Client: Which surface of the target does the binder cover?

Consultant: A patch of helices and neighbouring loops in the N-terminal half of a LexA repressor DNA-binding domain-containing protein from Chloroflexota. Every structure and binding outcome here is a computer prediction, not a measurement.

Client: The target sequence is: MSDDNPKNRDRVFEFIVEYKREHDGTAPSIKEIAQSCFLSKSTVKHHLFMLEREKRIRVVGRRAIEVIGGSWDMPDDEG

The binder, a nanobody, starts as: QVQLQESGGGLVQAGGSLRLSCAASAALSRFSGMGWYRQAPGKERAAAAAAFLDGGINAADSVKGRFTISRDNAKNTVYLQMNSLKPEDTAVYYCAARLRSNIGKLYWGQGTQVTVSS

Backbone model:
């Protein structure tokens, strides 16, 4: 329950963004996210699912996560 | 350079309690989060509980309701109160902390052994 709070989702997102910046666009693994955010791997998977539903990321592979940079500027009519 | 010193580990019977302490060499406001990992023999090190500067608390499902994390900012110390201990809680408990400005760096203590006998 505490692991599913919105602050943890933001921590996961911010870690992904900063990790990619420092590693030439390579995304962190589930294990790396979990360890850095004090979360279980299953909770990290849940937050990645939610971040994708919120259109903040797109998961394209094991270490391939796109940060959706333009989705914040779009009108809400796309839902 | 941050140093973390754990204390409070030991041997306890099932159903008992222990309180772990983690004293930091810097003000707790320097860290975005602090908490404990534990590693049982033959297992991966796994997060047990953590407290964040923003007031958030994380706890593993296996310890929820039994472990409580707290802090004393004046003493630069984070506590883990462990109640209703079970043999499966037997592990080395490591304090860990992450600086607010350094996303990739986690500071670790040396670990303290907790052994729960049946």
């Amino acid at each position: 329950m505490s692991d599913d709070n919105p602050k943890n989702r933001d921590r996961v997102f911010e870690f992904i963004v900063e990790y990619k910046r420092e590693h030439d666009g390579t995304a962190p693994s589930i294990k790396e996210i979990a360890q850095s955010c004090f979360l279980s791997k299953s909770t990290v998977k849940h937050h990645l699912f939610m971040l994708e539903r919120e259109k903040r990321i797109r998961v394209v592979g094991r270490r391939a996560i796109e940060v959706i940079g333009g989705s914040w500027d779009m009108p809400d009519d796309e839902g | 350079q941050v140093q973390l010193q754990e204390s409070g580990g030991g041997l306890v019977q099932a159903g008992g309690s222990l309180r772990l302490s983690c004293a930091a060499s810097a003000a707790l406001s320097r860290f975005s989060g602090m908490g404990w990992y534990r590693q049982a023999p033959g297992k991966e090190r796994a997060a047990a509980a953590a407290a964040f500067l923003d007031g958030g608390i994380n706890a593993a499902d296996s310890v929820k309701g039994r472990f409580t994390i707290s802090r004393d900012n004046a003493k630069n110390t984070v506590y883990l109160q462990m109640n209703s201990l079970k043999p499966e809680d037997t592990a080395v408990y490591y304090c860990a902390a992450r600086l607010r400005s350094n996303i990739g760096k986690l500071y670790w203590g040396q670990g303290t052994q907790v052994t729960v006998s049946s």

Consultant: Numbering runs straight along each chain, without an antibody scheme. Each round is compared with the parent sequence, the best design so far. The starting nanobody has no reliable pose on the target, so its contacts are unknown.

Client: The first round pairs G35R in the binder's CDR1 with A59W in CDR2. Does that favour or disfavour binding?

Consultant: It disfavours predicted binding, and the pose stays uncertain. Both edits add a lot of bulk, but I can't tell which is responsible.

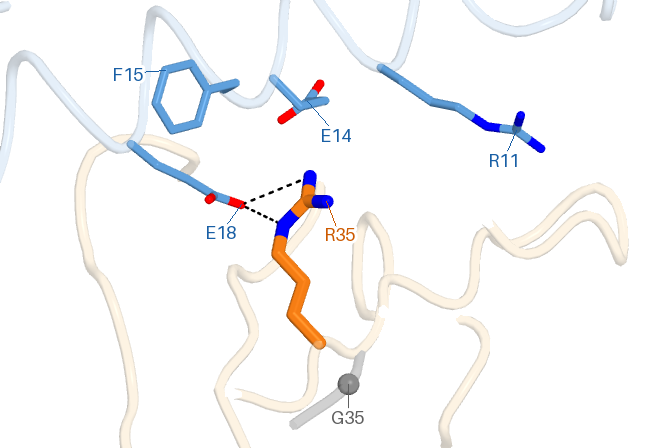
G35R near target R11, E14, F15 and E18, with the old binder laid onto the new pose; close-ups show the old side chain in gray, the new in orange and target residues in blue. Dashes in these pictures mark polar contacts in a single prediction; some don't hold up in repeat predictions, and the text doesn't count them.

Client: Is a variant with G35I and A59G, at those same positions, worth pursuing?

Consultant: No, it is predicted to bind worse. One site gains a branched hydrophobic group and the other loses its methyl, with no dependable pose to explain the result.

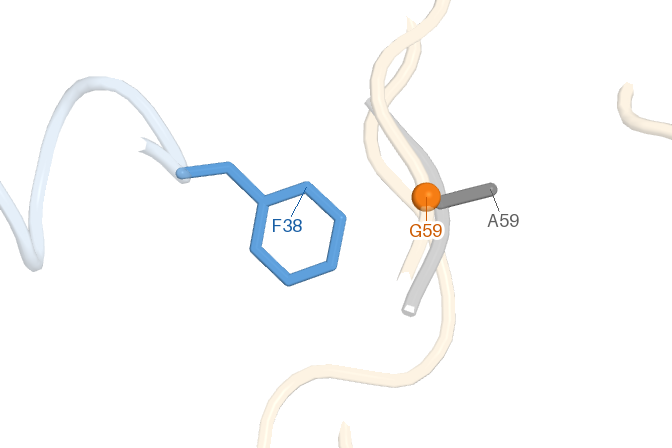
A59G near target F38, with the old binder laid onto the new pose.

Client: Do A50F in CDR2 and I103E in CDR3 together reduce affinity?

Consultant: Yes, predicted affinity seems to decrease. The binder's placement remains unclear, so either the added ring or the new negative charge could be the cause.

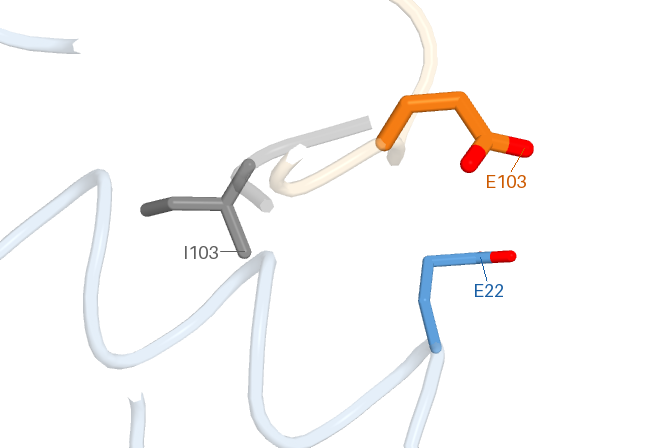
I103E near target E22, with the old binder laid onto the new pose.

Client: How's binding affected by I57L in CDR2 with I103F?

Consultant: It isn't, really, in the prediction. Both positions stay hydrophobic, which may be why the pair is tolerated, but no clear pose emerges and neither edit is kept.

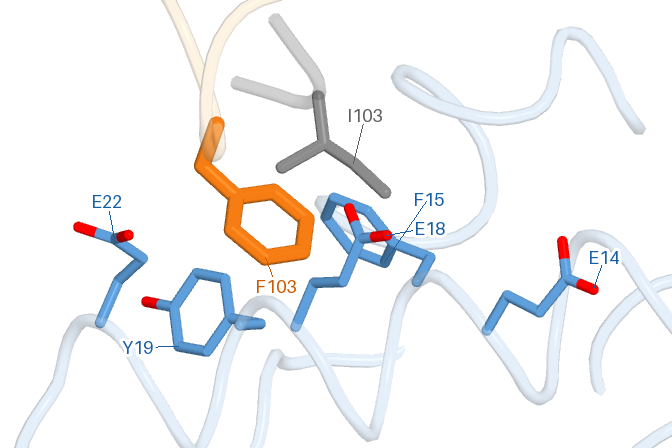
I103F with target E14, F15, E18, Y19 and E22.

Client: Comment on whether D54F alone, in CDR2, favours or disfavours binding.

Consultant: The prediction is that it disfavours binding. The lost carboxylate may matter, though without a trustworthy pose I can't name a partner for it.

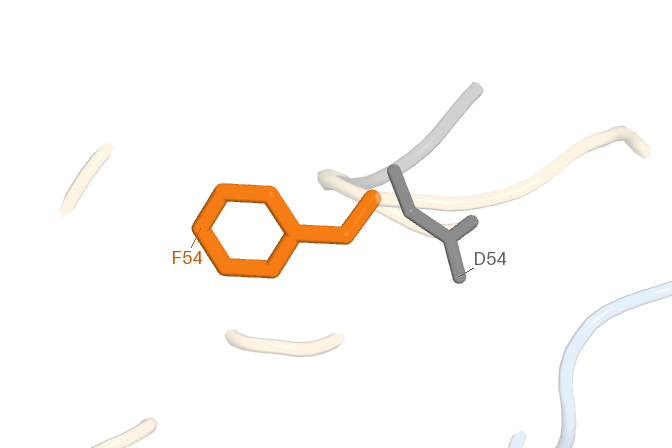
D54F, with the old binder laid onto the new pose and no target residue close enough to draw.

Client: Is N58A, also in CDR2, worth pursuing?

Consultant: No, computed binding is worse. Alanine lacks asparagine's hydrogen-bonding amide, but the pose is too uncertain to show whether that is the reason.

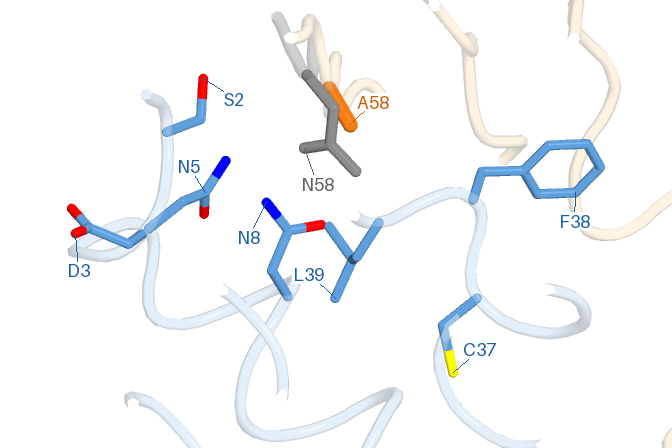
N58A with target S2, D3, N5, N8, C37, F38 and L39.

Client: Does G35N on its own reduce the binder's affinity?

Consultant: Yes, modelled affinity seems to fall, still without a settled pose. Every variant replacing the binder's G35 fares worse, so there may be little room for a side chain, although only this round isolates the position.

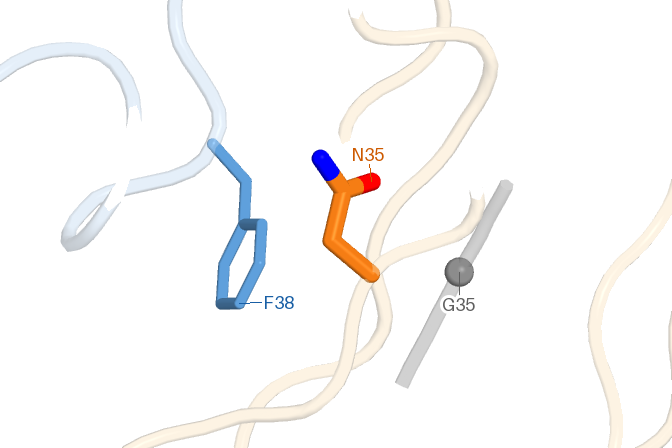
G35N with target F38.

Client: How's binding affected by F52V in CDR2 with A96R in CDR3?

Consultant: Negatively, by prediction. An aromatic ring goes and a long charged side chain arrives, and no reliable contacts separate their effects.

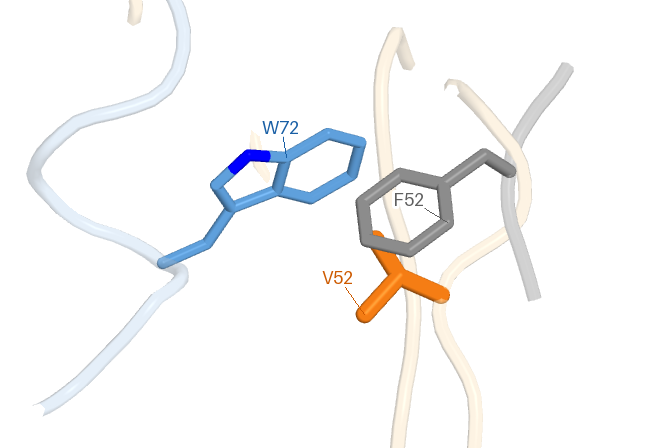
F52V near target W72, with the old binder laid onto the new pose.

Client: Do G33H in CDR1 and G56N in CDR2 favour or disfavour binding?

Consultant: The pair is expected to disfavour it. Replacing glycines adds bulk and restricts the backbone, but the pose is again unresolved. The starting design remains the parent sequence.

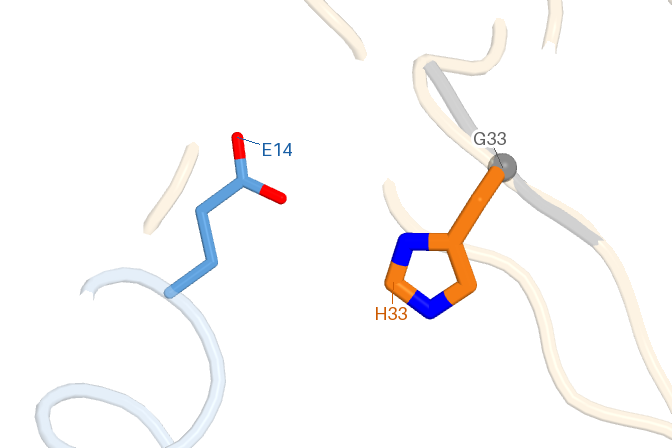
G33H near target E14, with the old binder laid onto the new pose.

Client: Is G33A alone worth pursuing for binding?

Consultant: Yes, it is predicted to bind better, and a credible pose appears, with the binder's A33 against target F38. A methyl group probably gives that ring a small hydrophobic surface to rest on and may steady the loop. Histidine could be too large there, though it came with another edit. G33A joins the parent sequence.

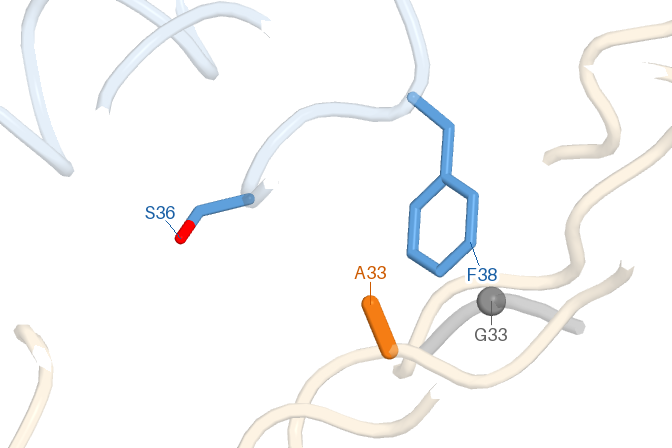
G33A with target S36 and F38.

Client: Now F52Y with R98A in CDR3. The binder's F52 lies against target R11, C37 and F38, while its R98 contacts target F15 and S36 and hydrogen-bonds to the S36 backbone. Does the pair reduce affinity?

Consultant: No, predicted affinity seems to increase, and both edits are carried forward. Y52 stays against R11 and hydrogen-bonds to the C37 backbone, giving up the F38 contact. A98 touches only S36, and the binder's W108 loses contact with target Q35. Tyrosine's hydroxyl may anchor the ring, or removing arginine may ease crowding; neither edit can be credited alone.

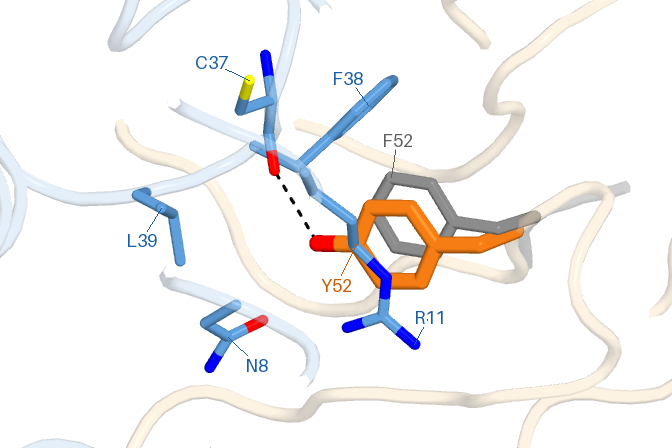
F52Y with target N8, R11, C37, F38 and L39.

Client: How's binding affected by Y52E with A98G? The old binder residues hold those contacts with target R11, C37 and S36.

Consultant: Very negatively, in the prediction, and the pose becomes unreliable. Glutamate might seem a natural partner for R11, but it cannot offer tyrosine's flat face or reach. Glycine also removes the methyl that meets S36 and may loosen CDR3. Either loss could be decisive.

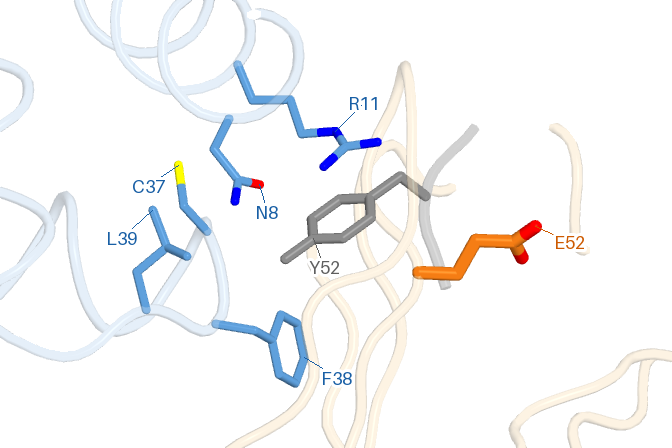
Y52E with target N8, R11, C37, F38 and L39, the variant laid onto the earlier design's pose.

Client: Take Y52W with D54Y. In the parent sequence, Y52 meets target R11 and the C37 backbone, and D54 forms a salt bridge with R11. Favourable or unfavourable?

Consultant: Strongly unfavourable for predicted binding, with no dependable pose left. Tryptophan is larger and lacks the hydroxyl, while tyrosine at 54 cannot make a salt bridge. The earlier D54F result also suggests that the charge matters, but here the two effects are mixed.

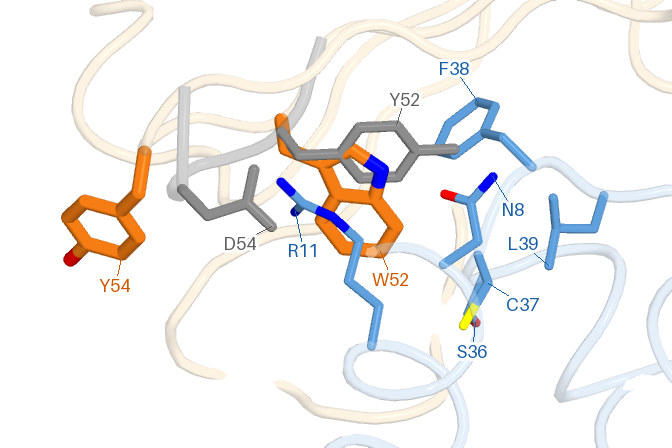
Y52W and D54Y with target N8, R11, S36, C37, F38 and L39.

Client: Next come N58T and I103T. The binder's N58 hydrogen-bonds to target N8. Its I103 nestles against target F15, E18, Y19 and E22, and hydrogen-bonds to E22 through its own backbone. Is this variant worth pursuing?

Consultant: Not for binding, which is predicted to be about unchanged. T58 only grazes N8, F38 and L39. T103 keeps the contacts with F15, E18 and Y19 and the backbone bond, and adds another hydrogen bond to E22. A bond gained may offset a bond lost. The parent sequence stays as it is.

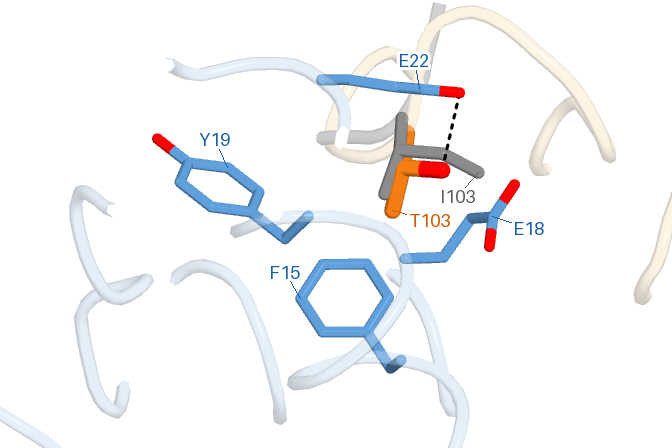
I103T with target F15, E18, Y19 and E22.

Client: The binder's A96 sits against target F38. Does A96Y reduce affinity?

Consultant: Yes, computed affinity drops sharply. Y96 still touches F38, and the binder's L106 picks up target S36, but A33 loses its contact with F38. The large ring probably crowds the space that F38 occupies. That fits the poorer result with A96R too, although that edit had a companion.

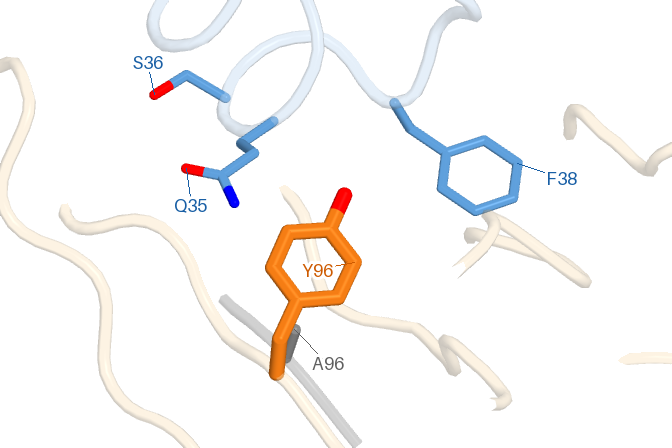
A96Y with target Q35, S36 and F38.

Client: The binder's L106, in CDR3, rests against target Q35 and F38. How's binding affected by L106F?

Consultant: Positively, according to the prediction. F106 keeps both contacts and adds target S36, while the binder's W108 regains Q35. The broader ring likely covers more of this surface without displacing F38 from the small residues around it. L106F enters the parent sequence.

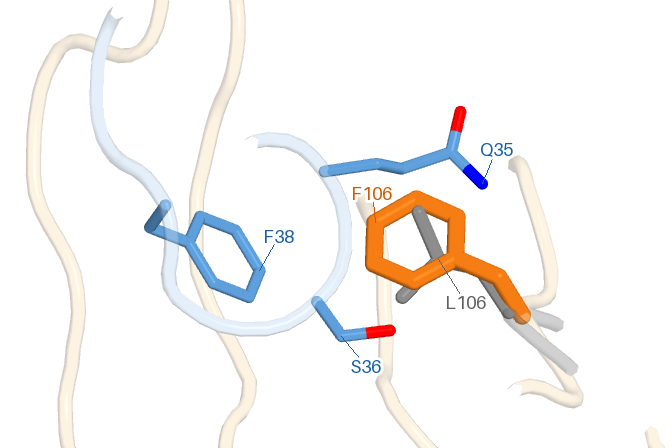
L106F with target Q35, S36 and F38.

Client: The binder's S101, in CDR3, just brushes target E22. Comment on whether S101R favours or disfavours binding.

Consultant: It is predicted to do neither. R101 also only brushes E22, with no salt bridge. A nearby opposite charge apparently adds little when the side chains don't engage, and the edit is not kept.

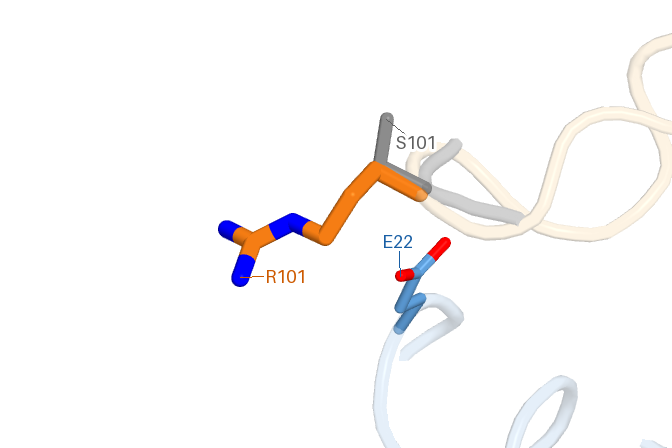
S101R with target E22.

Client: Which design comes out best overall?

Consultant: The one carrying G33A, F52Y, R98A and L106F. Its predicted binding is far better than the starting design's, though confidence in the interface is only moderate.

Its sequence is: QVQLQESGGGLVQAGGSLRLSCAASAALSRFSAMGWYRQAPGKERAAAAAAYLDGGINAADSVKGRFTISRDNAKNTVYLQMNSLKPEDTAVYYCAAALRSNIGKFYWGQGTQVTVSS

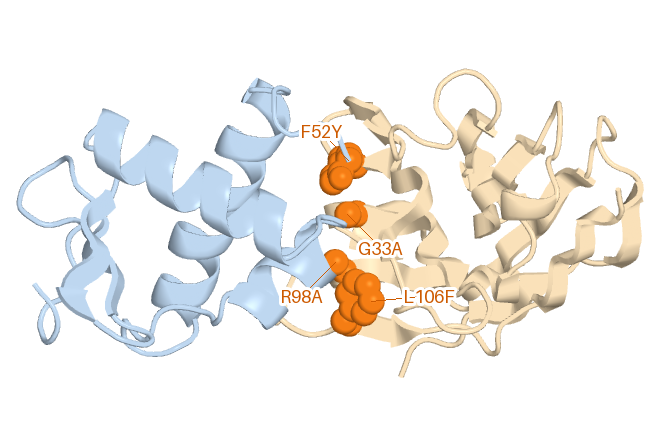
The whole final complex, with the target in pale blue, the binder in pale orange and side chains that differ from the start as orange spheres.

Client: What does this target want from a binder?

Consultant: The predictions favour a snug hydrophobic seat for target F38. The binder builds it from small alanines at 33, 47, 50 and 96, with the rings of Y37 and F106 alongside. Binder Y37 also hydrogen-bonds to the backbone of target Q35, F106 and W108 lie against Q35, and A98 meets target S36. Framework residues 37, 47 and 108 are never edited, so their roles rest on the modelled structure alone.

Around target R11, the predictions favour tyrosine at binder position 52, its ring against the arginine and its hydroxyl well suited to the C37 backbone, plus aspartate at 54 for the salt bridge. Binder N58 adds a hydrogen bond to target N8, and a polar side chain looks preferable there to alanine.

On the helix bearing target F15, E18, Y19 and E22, the backbones of binder N102 and I103 hydrogen-bond to E22. Position 103 seems to accept isoleucine, phenylalanine or threonine, though those comparisons all involve paired edits.

The predictions argue against bulk at binder position 96, replacing glycine at 35, and trading the charge at 54 for a ring. Less certainly, they also discourage losing the tyrosine at 52, putting glycine at 98, or placing an acid at 103 beside the target's glutamates.